# Side-chain swaps in a minibinder for a polyketide cyclase

The target was a polyketide cyclase from Micrococcales.

Target sequence: MSETRHVTTIIDRPAAEVYDFVRDPQNLPRWAAGLGGTDVQHEVEQWSMNTPMGRVLISFVPENPYGVLDHSVTLPTGESTLNPMRVISVDDQRSEVIFSLRRAAMSEDEFEADAEAVAEDLAELTEILEKH

Starting binder sequence: SEQSEVIKLAGFQGFRIIMKELRVLARKPASEEKARKIAEGYVKEFAKALSEKKVEEAKEVLEKFLEFVRSR

Co-folded model of the target and the binder:
């Protein structure tokens, strides 16, 4: 059975502001190192961008009022990775972002490295939004 | 399956780990430019191995990359 880790950050901005920023795929290269690509293009039902590992597809769940930011990344190999992600309100001025990781076949060291990478991404997101 | 799980490890999650380390290196002083170029070389090897679906080679490159950045 696969272990799950929830990586979180508190952002001193309203949840709606965080939601709108994260959901816009053109902002992804600014904070998500793994999606630090170029030439972000809108496709019919998804977005694409060039990355060092090839052109990837990104698909967010439909726009919703519940802070659901789940998105999948599809590699040129055809393999897809789901990134479950949420933003919830703490109060009118503060929100909490939650990013869920699956261990899958990773060793404990690899899983910790992935969690650290996501934590750094969320720290970058926080810094950008709190300076916005 | 074991093959499916190995492919996922060598895929986006491995790439996410690599790109985080590159971002860390990019924020260090200009005196670390040689280290950054070496690290970028590992990224190219990783991407090439993935594009050729050489999963075990991609994993080995990821491990060498992590050893390099940790020795800094």
């Amino acid at each position: 059975m696969s272990e799950t880790r929830h990586v979180t950050t508190i952002i001193d901005r309203p949840a709606a502001e965080v939601y709108d920023f994260v959901r816009d795929p053109q902002n992804l290269p600014r904070w998500a190192a793994g999606l630090g690509g170029t030439d972000v293009q809108h496709e019919v039902e998804q977005w694409s961008m060039n990355t060092p590992m090839g052109r990837v597809l990104i698909s967010f769940v439909p726009e919703n009022p519940y802070g659901v930011l789940d998105h999948s990344v599809t590699l040129p190999t055809g393999e897809s990775t789901l990134n479950p992600m949420r933003v919830i309100s703490v109060d009118d001025q503060r929100s909490e972002v939650i990013f869920s990781l699956r261990r899958a076949a990773m060793s404990e060291d690899e899983f910790e490295a992935d969690a650290e990478a996501v934590a750094e991404d969320l720290a970058e997101l926080t810094e950008i939004l709190e300076k916005h | 399956s074991e093959q499916s799980e190995v492919i996922k490890l060598a895929g986006f999650q491995g790439f996410r780990i690599i790109m985080k380390e590159l971002r860390v290196l990019a924020r260090k002083p200009a005196s670390e430019e040689k280290a950054r170029k070496i690290a970028e070389g590992y990224v190219k090897e990783f991407a090439k191995a993935l594009s050729e679906k050489k999963v075990e080679e991609a994993k080995e490159v990821l491990e060498k990359f992590l050893e390099f950045v940790r020795s800094r």

All structures and effects on binding described here were computed, not measured.

1. The first trial made the swaps E5I/Q13T/R23K in the binder's first helix. E5 had rested on target A105, while Q13 lay against M106 and hydrogen-bonded to D114 and the R102 backbone. R23 had touched target A33, bonded to the W31 backbone and formed a salt bridge with D121. The variant was predicted to bind worse than its parent, the starting design. It had no reliable pose, so lost polar bonds were only a possible cause, and no single swap could be blamed.

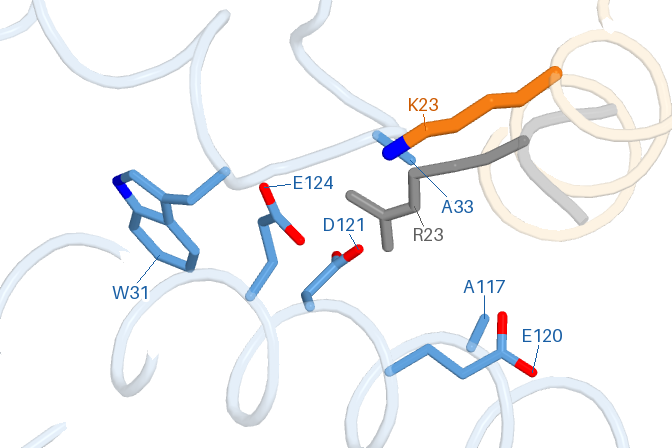
R23K is shown near target W31, A33 and D121, with the old side chain gray, the new one orange and target residues blue. These views use one predicted model apiece and draw its polar contacts as dashes; the discussion ignores those that don't recur across predictions.

2. F12K/K20L changed two more first-helix residues. F12 had sat against target G34, L35, V73, L75 and T81, and K20 had run along E116, A117 and E120, pairing with E116. The modelled interaction got far weaker, and the binder could not be placed with confidence. A charge on a largely nonpolar patch and the loss of a salt bridge could both have contributed.

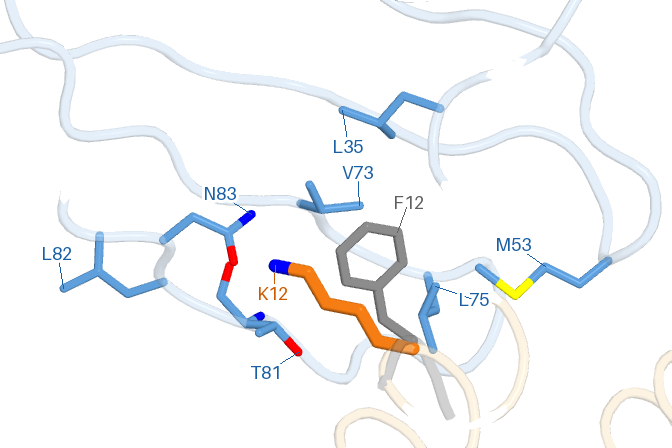
F12K is laid onto the parent's pose among target L35, V73, L75 and T81.

3. L9V/F12V/F15K altered binder F12 along with L9, which touched target M106, and F15, which met G34, T51, P52 and M53. The result was a poorer predicted binder with an uncertain placement. Valine offers less surface than leucine or phenylalanine, and lysine is costly to bury, so the swaps may together have eroded hydrophobic packing.

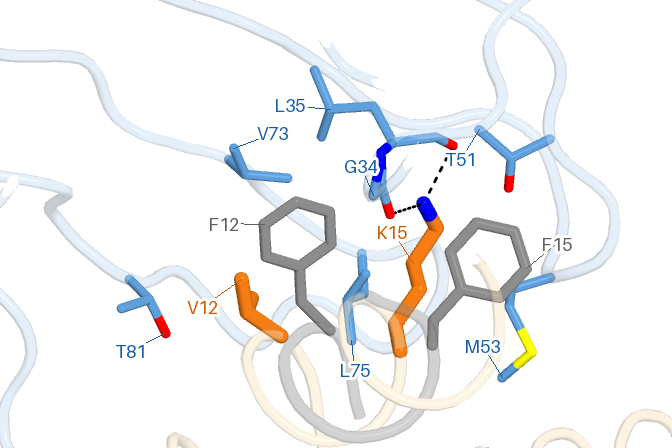
F15K and F12V appear with target G34, L35, M53, V73 and L75.

4. F12K/P29L replaced the binder's ring on target V73 and L75, plus a loop proline that made no lasting contact. This design was predicted to bind far more weakly. No dependable pose emerged, but F12K was common to this large loss and that of trial 2, suggesting that the patch tolerated lysine badly.

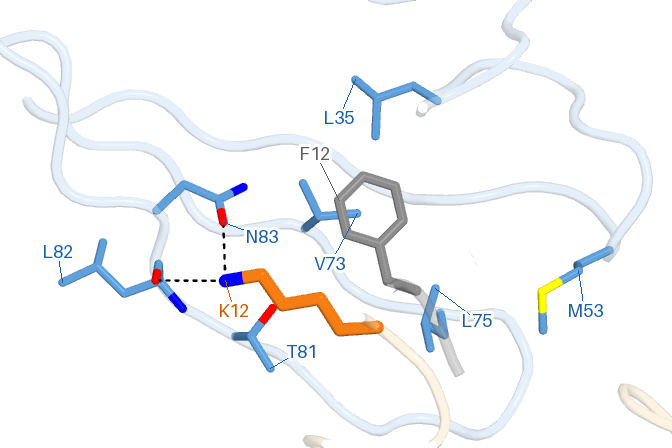
F12K is shown beside target L35, M53, V73, L75 and T81.

5. I17M alone changed a first-helix residue that leaned on target A113 and D114. The swap was expected to reduce affinity. The longer, more flexible methionine may have fitted poorly against the target helix, though the model was too uncertain to show it.

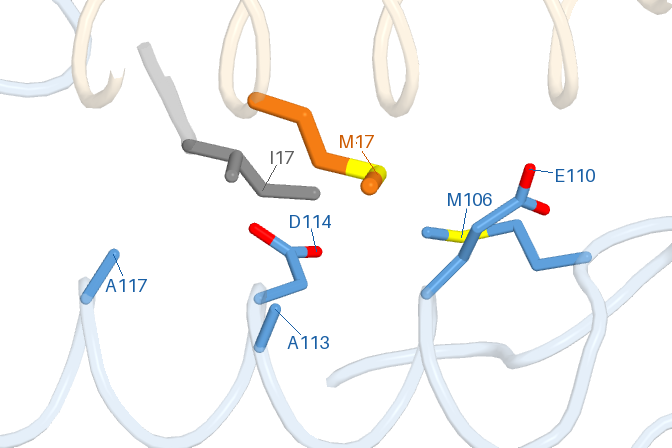
I17M is drawn with target A113, D114 and A117.

6. F15R put arginine in place of the binder's ring beside target G34, T51, P52 and M53. The variant was predicted to bind worse, and its contacts could not be established. As with lysine in trial 3, a charged group probably suited this mostly nonpolar surface less well than phenylalanine.

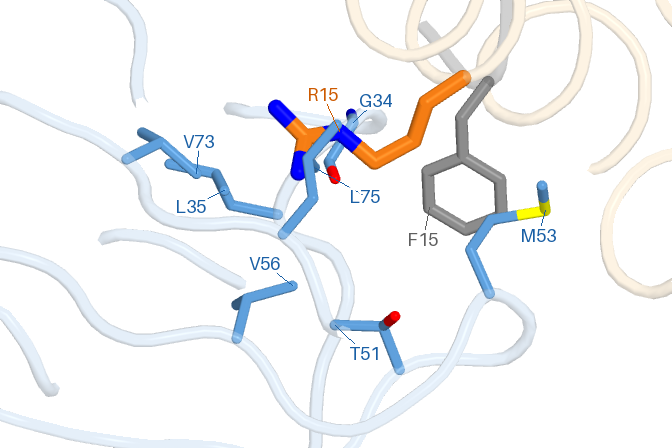
F15R appears among target G34, L35, T51 and M53.

7. Q3W/Q13Y/E45Q removed the binder glutamine that touched target R102, M106 and D114, and changed two residues with no persistent contact, in the first and second helices. The modelled interaction got weaker, without a trustworthy pose. A bulky tyrosine may have crowded the site, but its effect was not separated from the others.

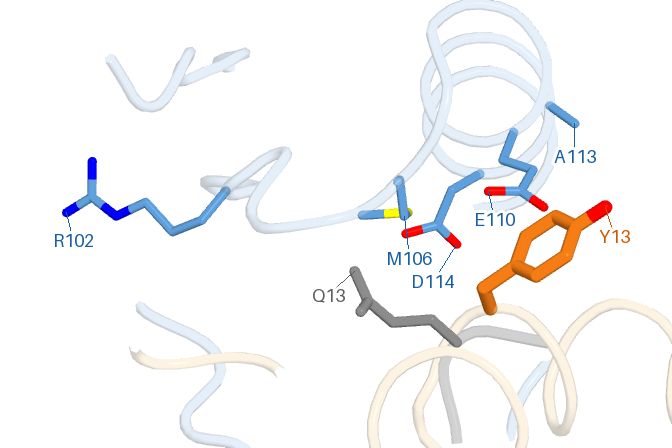
Q13Y is shown near target R102, M106 and D114.

8. M19L changed a first-helix methionine lying across target A33, G34 and P52. It gave a poorer predicted binder, so the starting design remained the parent. The new contacts were unresolved; branched leucine perhaps followed this loop surface less easily than flexible methionine.

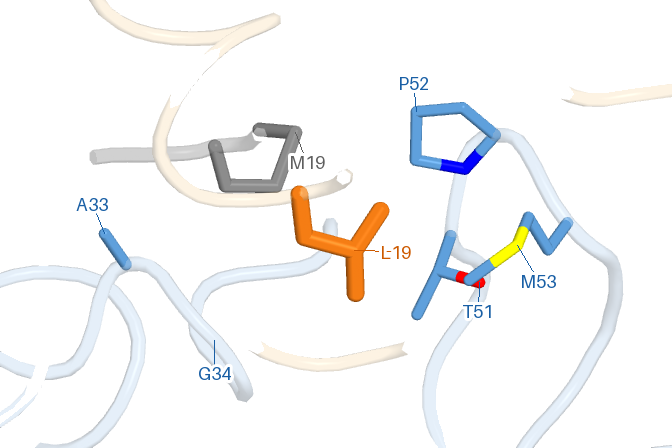
M19L is drawn beside target A33, G34 and P52.

9. L9S/Q13M/V24K replaced two binder residues on target M106, including the glutamine bonded to R102 and D114, and a first-helix valine with no regular partner. The design was predicted to bind better and became the parent. S9 hydrogen-bonded to the target A105 backbone, M13 lay against M106, E110 and D114, and K24 formed a salt bridge with E120. Binder K8 also gained target S80 and T81, F12 exchanged G34 and L35 for E79, and R16 left V118. The new contacts apparently outweighed those lost, though the credit belonged to the three swaps as a group.

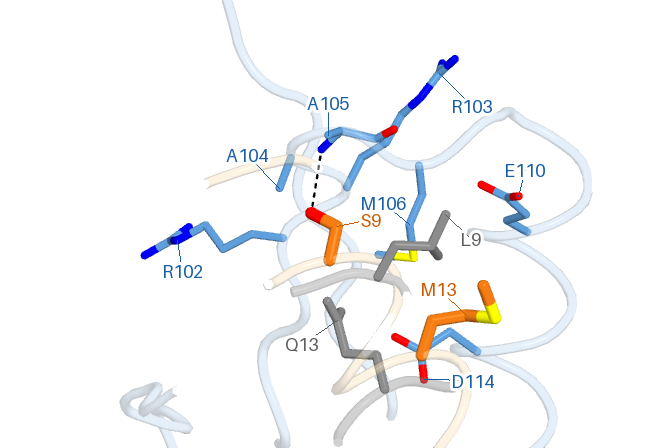
Q13M and L9S appear with target A105, M106, E110 and D114.

10. M13Q/R27K restored glutamine where binder M13 met target M106, E110 and D114, and replaced the first-helix arginine paired with target E124. These swaps were expected to reduce affinity. Q13 regained its bond to the target R102 backbone but lacked the E110 contact, and K27 found no stable partner. Binder K8 and S9 lost their bonds to target S80 and A105, although K8 and F12 made other contacts. Either swap could have caused the decline.

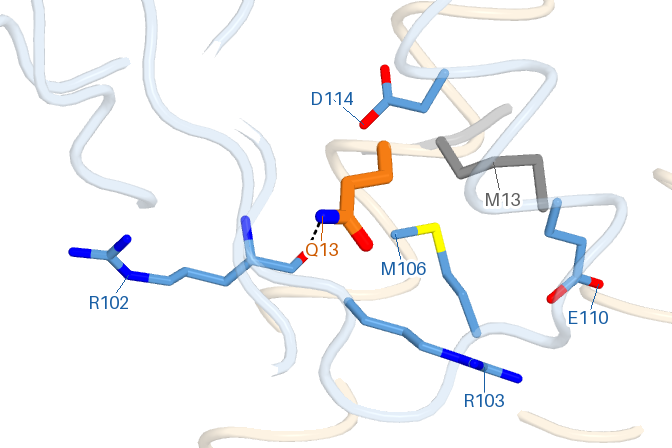
M13Q is shown with target R102, M106, E110 and D114.

11. S51M lengthened a second-helix residue that only grazed target T77. Predicted binding stayed about the same, and the parent was kept. M51 did settle against T77, but that small contact seemed to add little.

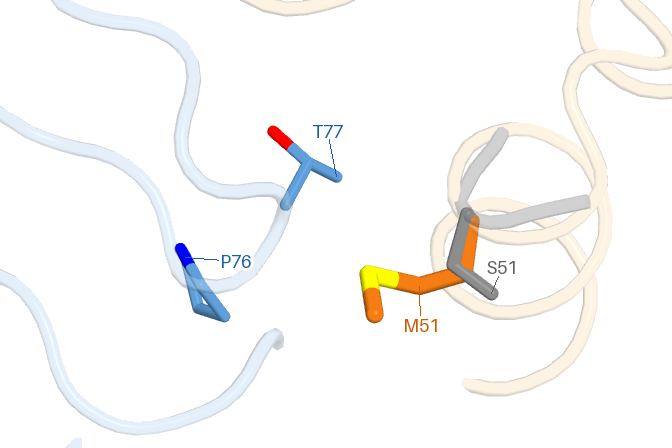
S51M is drawn next to target P76 and T77.

12. E5R/R27A changed both ends of the first helix, where E5 now just brushed target A105 and R27 paired with E124. The variant was predicted to bind more weakly. R5 bonded to the target A104 backbone and binder V6 reached A105, while A27 had no partner and K8 slipped off target T81. The missing salt bridge plausibly cost more than the new contacts supplied.

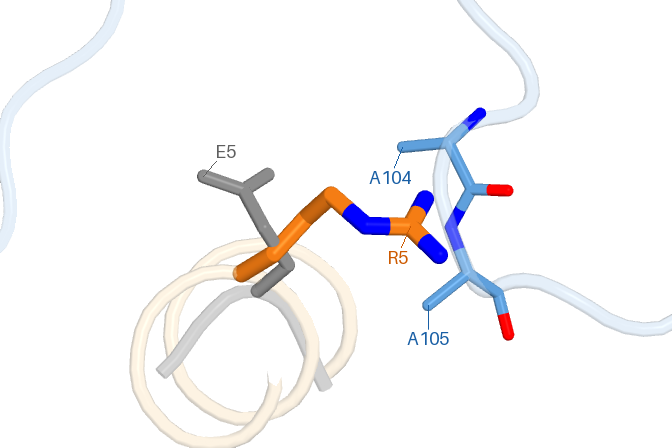
E5R appears beside target A104 and A105.

13. R27A was then made alone, removing the binder arginine that faced target E124. The modelled interaction got weaker. Alanine made no lasting contact and other contacts were unchanged, which pointed to the salt bridge itself. Its loss could also explain trials 10 and 12.

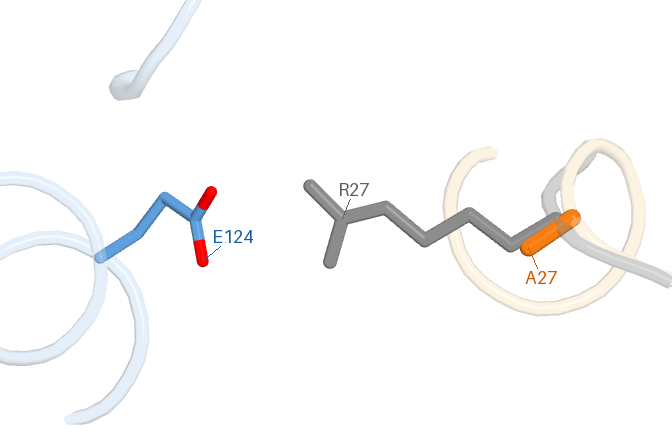
R27A is shown with target E124.

14. I17V/S51M trimmed the binder residue on target A113 and extended the serine that skimmed T77. The pair was expected to enhance affinity, and both swaps were carried forward. V17 kept the A113 contact and M51 rested on T77, while binder I7 and R16 lost packing against target E79 and D114, respectively. Since S51M alone had been neutral, the gain likely depended on I17V, by itself or in combination. With the loss from I17M, this suggested a tight space suited to a compact side chain.

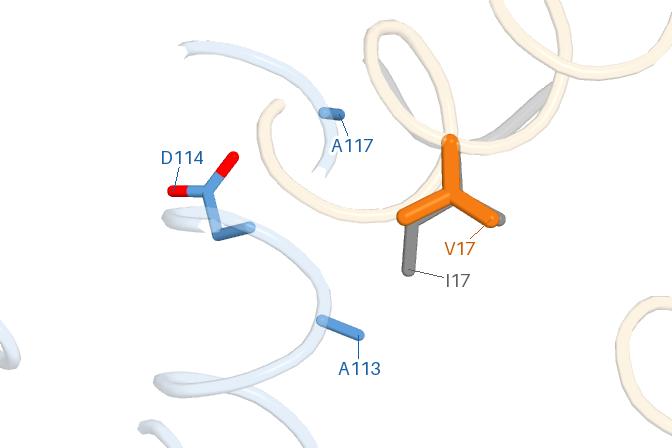
I17V is drawn near target A113, D114 and A117.

15. K24V/V43I removed the binder lysine paired with target E120 and enlarged a second-helix valine on P52 and M53. Expected affinity was essentially unchanged, and the parent stayed. V24 lost the salt bridge, and I43 touched the same residues as before. Either that bridge mattered little or the larger isoleucine made up for it.

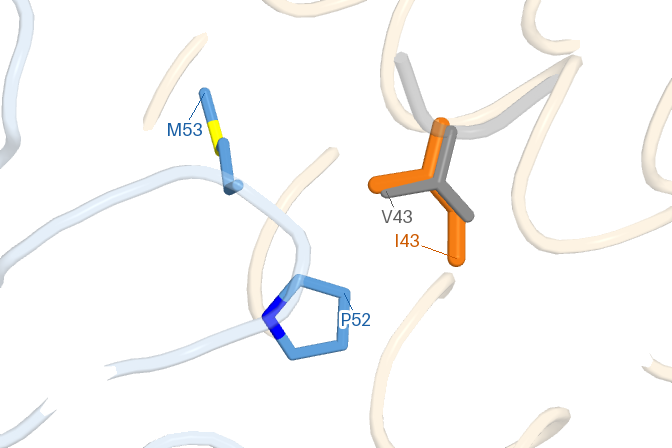
V43I appears with target P52 and M53.

16. I18M changed a first-helix residue that had no consistent contact with the target. The design was predicted to bind more tightly, and the swap was kept. M18 also stayed off the target, and the only added contact was between binder R23 and target E124. A shift in the binder's own packing was possible, but the contacts did not clearly explain the gain.

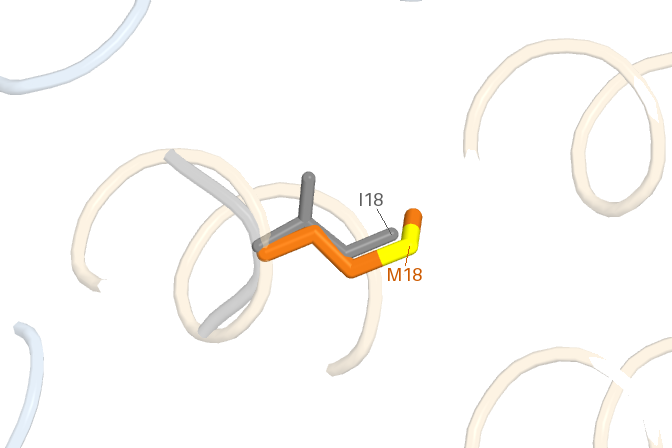
I18M is shown with no target residue near enough to be drawn.

The best design came from trial 16. It carried L9S/Q13M/I17V/I18M/V24K/S51M and was predicted to bind far better than the start, in a confidently modelled complex.

Final binder sequence: SEQSEVIKSAGFMGFRVMMKELRKLARKPASEEKARKIAEGYVKEFAKALMEKKVEEAKEVLEKFLEFVRSR

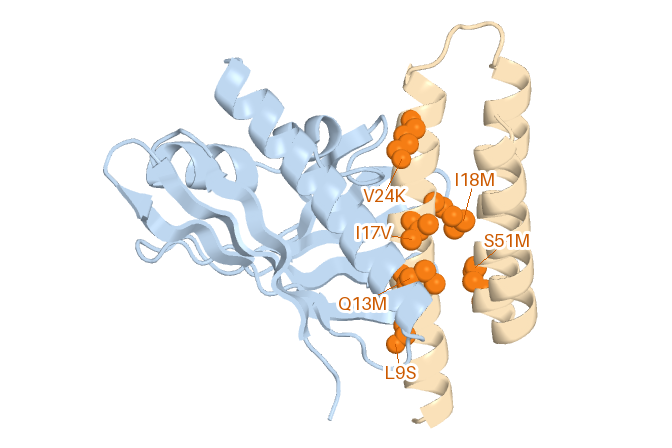
The final complex is shown with the target pale blue, the binder pale orange and side chains that differ from the start as orange spheres.

The predictions favored an interface carried by the binder's first helix, with a hydrophobic center. They preferred aromatic F12 on target V73, L75 and T81, aromatic F15 by L35 and M53, and flexible M19 across A33, G34 and P52. Compact V17 suited target A113, and methionine was preferred at binder position 18 despite making no direct contact. S9 on the target A105 backbone and M13 on M106 were favored as part of a group of swaps.

Along the target's acidic helix, the best model paired binder R16 with D114, K20 and K24 with E120, R23 with D121, and R27 with E124. Arginine at position 27 had the clearest support, whereas K24 could be given up alongside V43I. The predictions argued against positive charge at binder positions 12 and 15, methionine at 17, leucine at 19 and shortening R27, while extra bulk at second-helix positions 43 and 51 showed no clear benefit of its own.